# Side-chain changes in a nanobody modelled against a PemK/MazF family toxin

A phenylalanine on a β-strand, sharing the surface with an arginine and loops rich in asparagine and serine, distinguished the site examined here. The target was a PemK/MazF family toxin from a type II toxin-antitoxin system of Lactobacillaceae. All structures and outcomes were computed predictions, and binding was never measured.

Target sequence: MTQNTPKQGDIVFVDAEPHLDKEYGGHNFNNGNIRRPLIVLSNDDYNEATGMVIGMFVTSSDNFMNEMLKPFADFESGVKGNIVLWQLPTYDAAACHLEVVGHAKSSLVKELKQAATDLFN

Starting nanobody: EVQLVESGGGLVQPGGSLRLSCAASGFIFRLYGMSWVRQAPGKGLEWIGRIFSSGYTDYNPSLKSLVTISRDNSKNTLYLQMNSLRAEDTATYYCARAGYDDDDMDYWGQGTTVTVSS

Residues were numbered sequentially along each chain, not by an antibody scheme. Each nanobody mutant was built on the best design so far and compared with it, and changes were kept only where stated.

## 1. Tyrosine 100 to glycine

In the binder's CDR3 loop, Tyr100 lay against target Phe13, Pro37, Val58, Thr59 and Ser60. Its backbone hydrogen-bonded to Arg36 and Ser60, and its side chain to the Lys80 backbone. The mutant ranked far worse and could not be placed reliably on the target, suggesting that the ring anchored the interface.

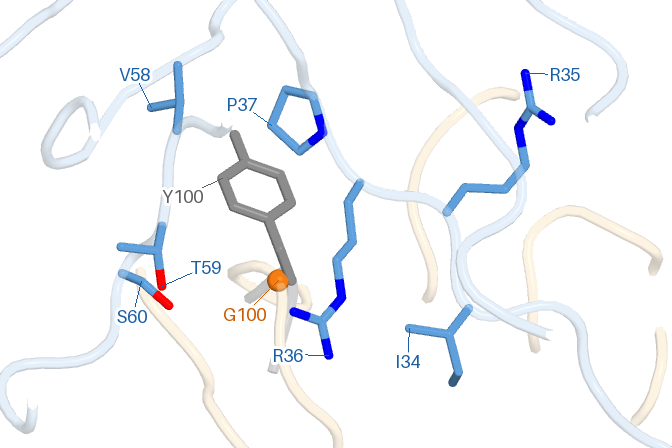
Tyrosine 100 (gray) to glycine (orange), with target residues including Arg36, Pro37 and Val58 in blue. Only one of the repeated predictions is pictured each time, with dashes for its possible hydrogen bonds; the text follows the consensus of the predictions, so the two can differ.

## 2. Tyrosine 56 to phenylalanine

Tyr56 of CDR2 rested on target Asn31 and Gly32. The change was predicted to be tolerated. Phenylalanine retained the Asn31 contact, so the hydroxyl seemed dispensable.

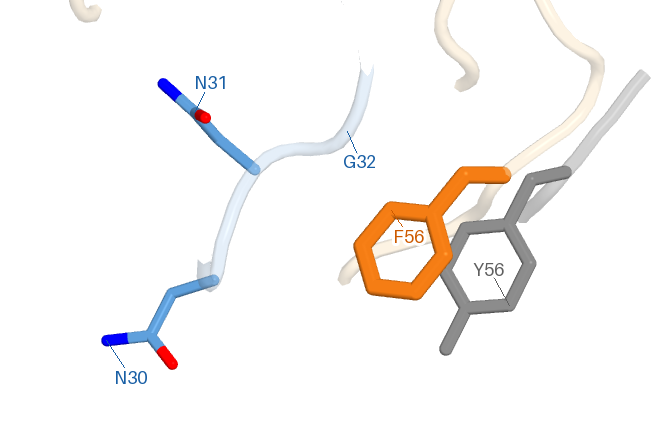
Tyrosine 56 to phenylalanine, beside target Asn30, Asn31 and Gly32.

## 3. Isoleucine 28 to tyrosine

In CDR1, Ile28 contacted target Val101. Tyrosine came out ahead in the prediction and was carried forward. It reached target Ser77 as well as Val101, and the larger side chain probably covered more surface.

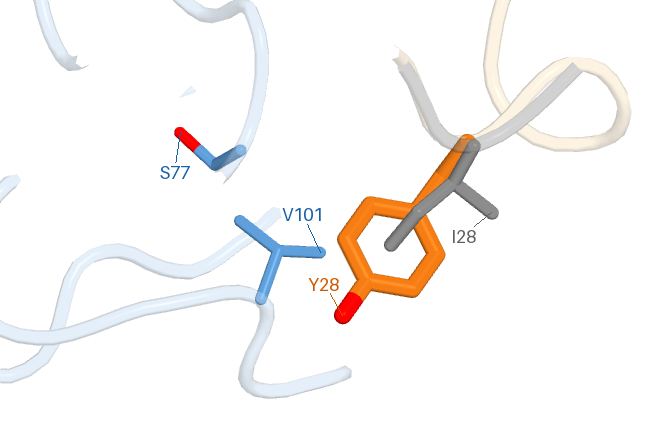
Isoleucine 28 to tyrosine, with target Ser77 and Val101.

## 4. Aspartate 58 to tyrosine

Asp58 of CDR2 had no stable contact with the target. This mutant underperformed in silico. The ring met target Phe29, but that contact apparently failed to offset the added bulk or lost charge.

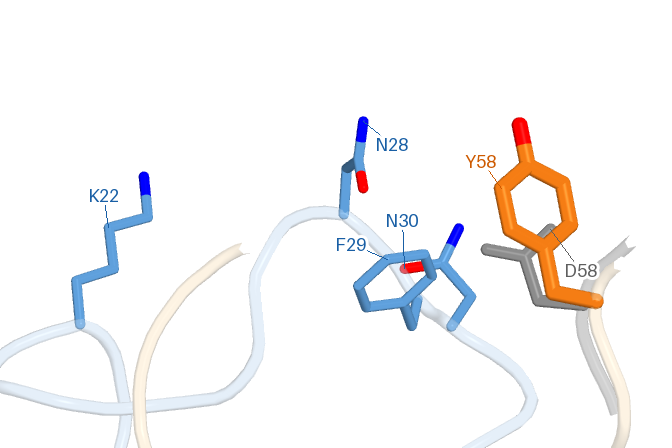
Aspartate 58 to tyrosine, near target Lys22 and Phe29.

## 5. Aspartate 58 to glutamate

Glutamate lengthened the same non-contacting binder residue while preserving its charge. The ranking hardly moved. The new side chain only grazed target Gly26 and His27, and a flexible acid may have been easier to accommodate than a ring.

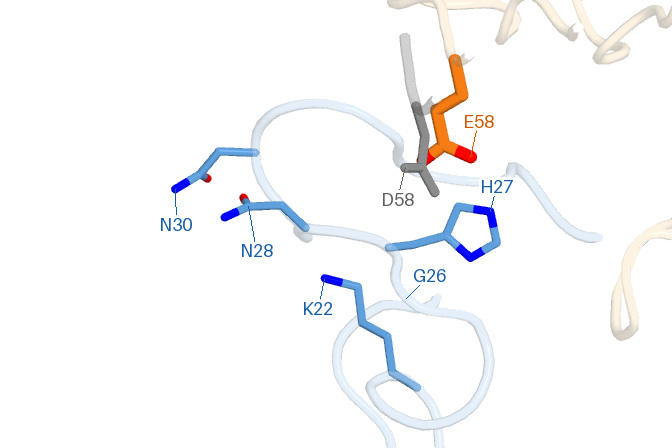
Aspartate 58 to glutamate, near target Gly26 and His27.

## 6. Tyrosine 32 to arginine

Tyr32 of CDR1 sat against target Phe13. Arginine was predicted to be severely damaging, and no dependable binding arrangement emerged. A charged group was probably a poor substitute for an aromatic partner to this hydrophobic residue.

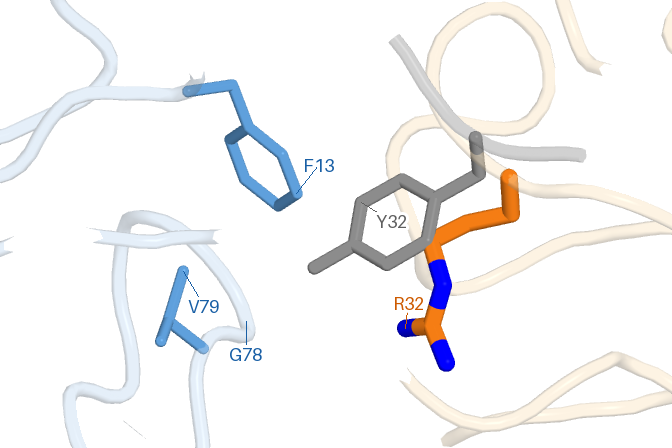
Tyrosine 32 to arginine, with target Phe13, Gly78 and Val79.

## 7. Tyrosine 56 to arginine

Arginine replaced the CDR2 ring that covered target Asn31 and Gly32. The mutant ranked worse, with both contacts reduced to a light touch. Since phenylalanine had been tolerated, this loop appeared to prefer a flat aromatic face.

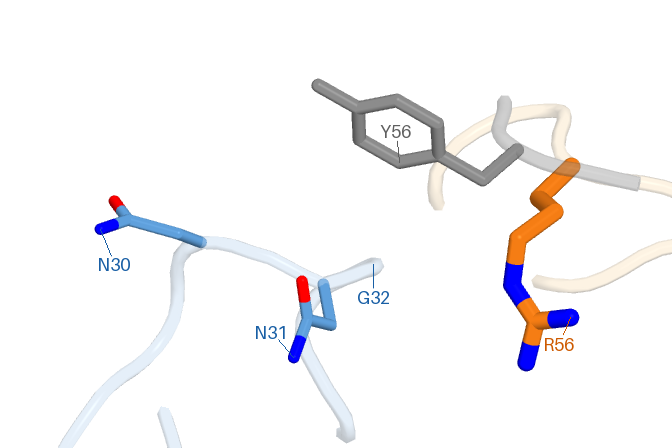
Tyrosine 56 to arginine, beside target Asn31 and Gly32.

## 8. Tyrosine 100 to aspartate

Binder Tyr100 spanned target Phe13, Pro37 and Val58 through Ser60. Aspartate came out behind in the prediction. It formed a salt bridge with target Arg36 and hydrogen bonds to Thr59 and Ser60, while binder Asp101 lost its bonds to those last two residues. Polar contacts may have made it less costly than glycine, but seemingly competed with Asp101 and could not replace hydrophobic packing.

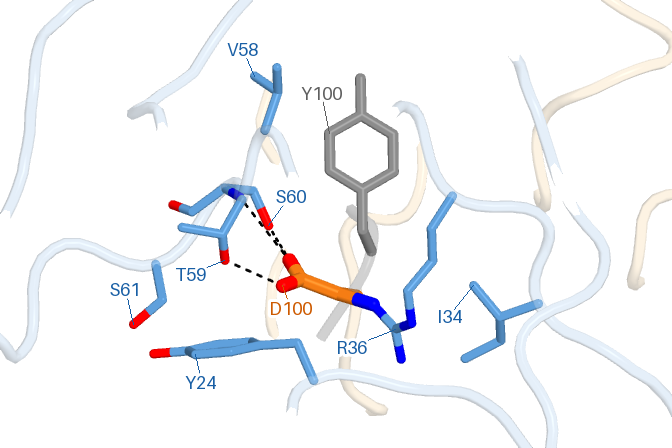
Tyrosine 100 to aspartate, with target Arg36, Thr59 and Ser60.

## 9. Arginine 30 to asparagine

Arg30 of CDR1 formed a salt bridge with target Glu99. The mutant ranked about level with the best design so far. Asparagine made no lasting contact, implying that the bridge contributed little, as is common for ion pairs exposed to water.

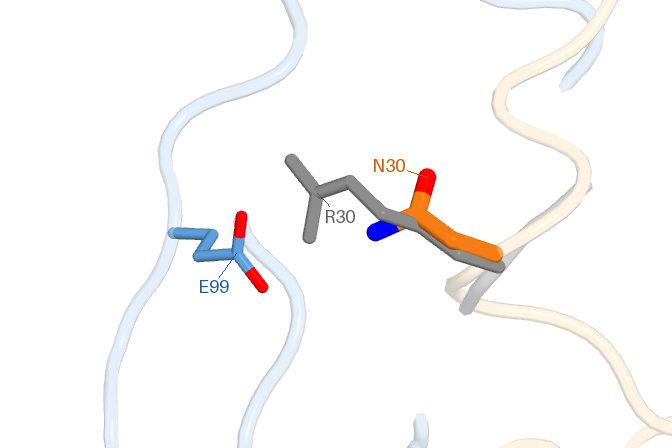
Arginine 30 to asparagine, with target Glu99.

## 10. Aspartate 102 to glycine

Asp102 of CDR3 only brushed target Ile34. Glycine was neutral in silico and kept that marginal contact. Binder Asp101 gained packing with target Ser61 while binder Asp104 lost packing with Ser60, possibly an even exchange.

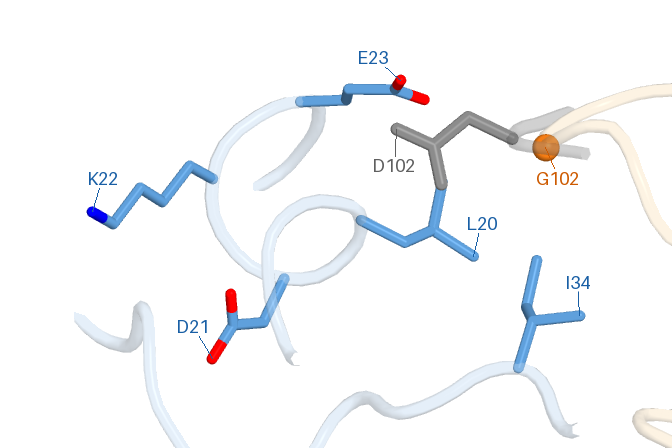
Aspartate 102 to glycine, near target Lys22 and Ile34.

## 11. Serine 54 to aspartate

Ser54 of CDR2 skimmed target Asn31, Gly32 and Asn33. The mutant outperformed the best design so far in silico, and the change was kept. Aspartate settled against Gly32 and Asn33, and both it and binder Ser53 gained hydrogen bonds to the Asn33 backbone. Carboxylates readily accept bonds from backbone amides, which probably helped secure the two loops together.

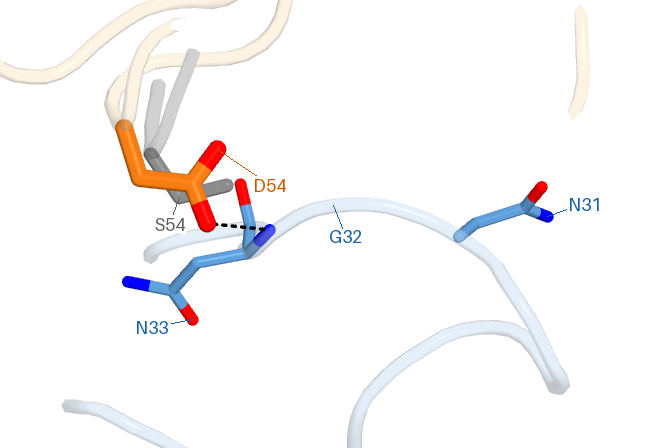
Serine 54 to aspartate, with target Asn31, Gly32 and Asn33.

## 12. Glycine 99 to phenylalanine

Gly99 of CDR3 made slight contact with target Ser60. Phenylalanine came out far behind, and the prediction gave no trustworthy placement. The ring may have lacked room, or disturbed a backbone shape that positioned binder Tyr100.

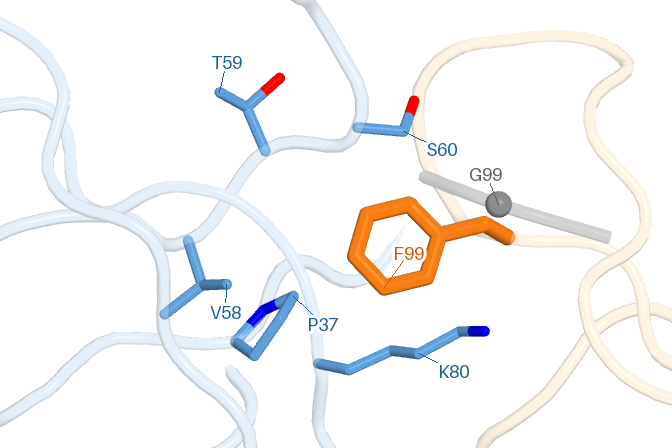
Glycine 99 to phenylalanine, near target Val58, Ser60 and Lys80.

## 13. Aspartate 106 to glycine

Asp106 of CDR3 lay just within reach of target Lys80. The mutant ranked far worse. Glycine had no persistent contact, and binder Asp104 lost its hydrogen bond to target Ser60. These contacts alone did not explain so large a drop; Asp106 may have supported the loop's shape.

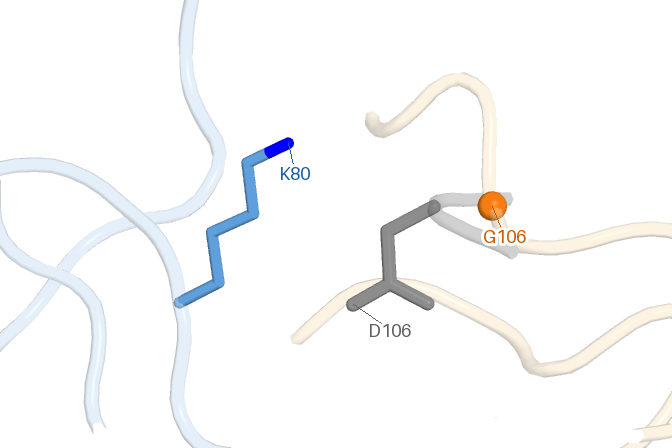
Aspartate 106 to glycine, with target Lys80.

## 14. Tyrosine 107 to histidine

Tyr107 of CDR3 leaned on target Lys80. Histidine left the ranking essentially unchanged. It scarcely reached the lysine, but binder Asp106 gained packing and a backbone hydrogen bond there, perhaps compensating.

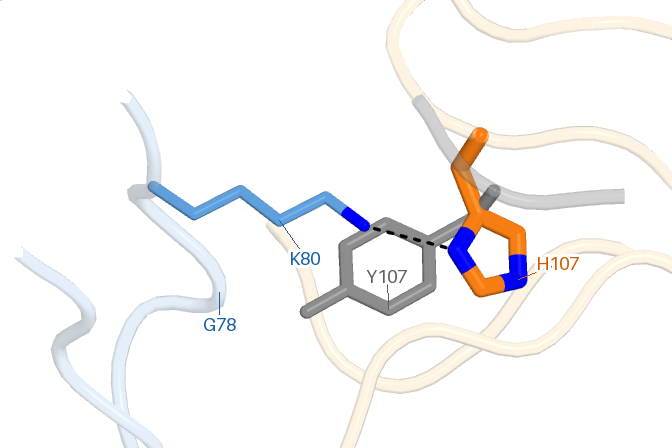
Tyrosine 107 to histidine, with target Gly78 and Lys80.

## 15. Aspartate 101 to lysine

Asp101 of CDR3 formed a salt bridge with target Arg36 and hydrogen bonds with Thr59, Ser60 and Ser61. Reversing its charge was predicted to be highly damaging. Lysine retained only packing against Ser61, and binder Asp104 lost contacts with both serines. Repulsion from Arg36 and disruption of the polar network were the likely causes.

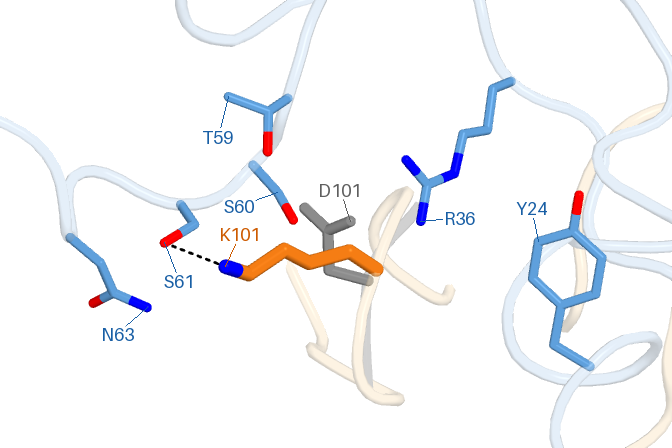
Aspartate 101 to lysine, with target Arg36, Thr59, Ser60 and Ser61.

## 16. Tyrosine 107 to threonine

A small polar residue replaced the binder ring that lay on target Lys80. Threonine was predicted to be tolerated. It hydrogen-bonded to Lys80, as did the backbone of binder Asp106, although binder Asp104 lost its bond to target Ser61. The lysine apparently did not require an aromatic partner.

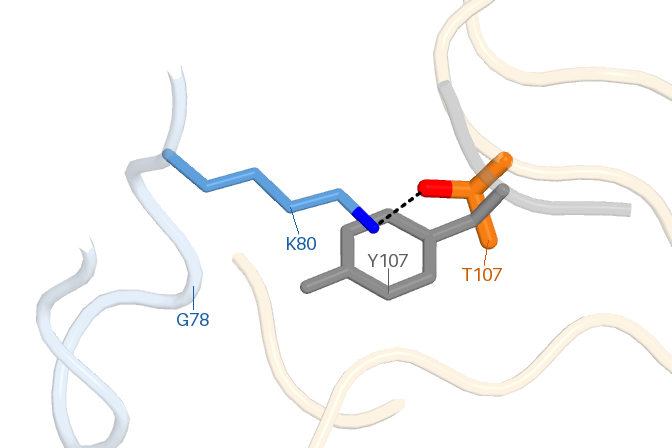
Tyrosine 107 to threonine, with target Gly78 and Lys80.

## 17. Glycine 99 to asparagine

Binder Gly99, in glancing contact with target Ser60, received a medium-sized polar side chain. The mutant underperformed in silico. Asparagine pressed against Ser60, but binder Asp101 and Asp104 lost their hydrogen bonds to it, and binder Glu1 lost contact with target Phe75. Together with the larger penalty for phenylalanine, this suggested little room for a side chain.

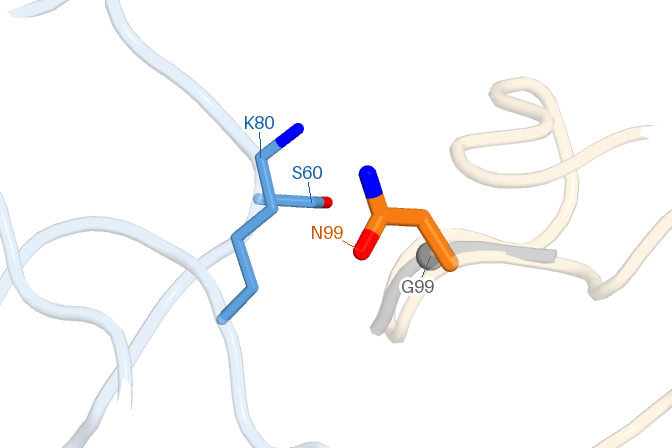
Glycine 99 to asparagine, with target Ser60 and Lys80.

## The best design and what the target favored

The best design overall combined isoleucine 28 to tyrosine with serine 54 to aspartate. It ranked far better than the start, and its interface was predicted with moderate confidence. Binder Tyr28 still lay on target Val101, although its Ser77 contact did not persist.

Final nanobody: EVQLVESGGGLVQPGGSLRLSCAASGFYFRLYGMSWVRQAPGKGLEWIGRIFSDGYTDYNPSLKSLVTISRDNSKNTLYLQMNSLRAEDTATYYCARAGYDDDDMDYWGQGTTVTVSS

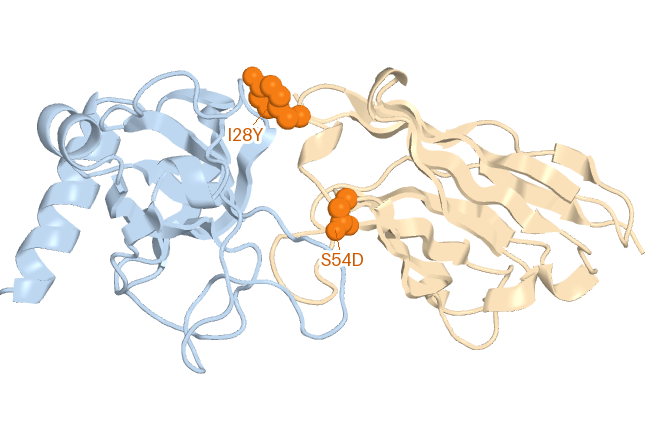
The final complex, with the target in pale blue, the binder in pale orange and the changed side chains, Tyr28 and Asp54, as orange spheres.

The predictions favored a binder with aromatic side chains at positions 32 and 100 against target Phe13, and an acid at 101 facing target Arg36 and Thr59 through Ser61. They also favored glycine at 99 and aspartate at 106, probably to maintain the shape of CDR3. Around this core, the preferred binder residues were aspartate at 54 and an aromatic ring at 56 along the target's Asn31 to Asn33 loop, and tyrosine at 28 over target Val101.

Binder positions 30, 102 and 107 accepted the changes tried, and position 58 accepted either acid. The changes to avoid, according to the predictions, were positive charge at 32, 56 or 101, tyrosine at 58, added bulk at 99, and loss of the Tyr100 ring or the Asp106 side chain.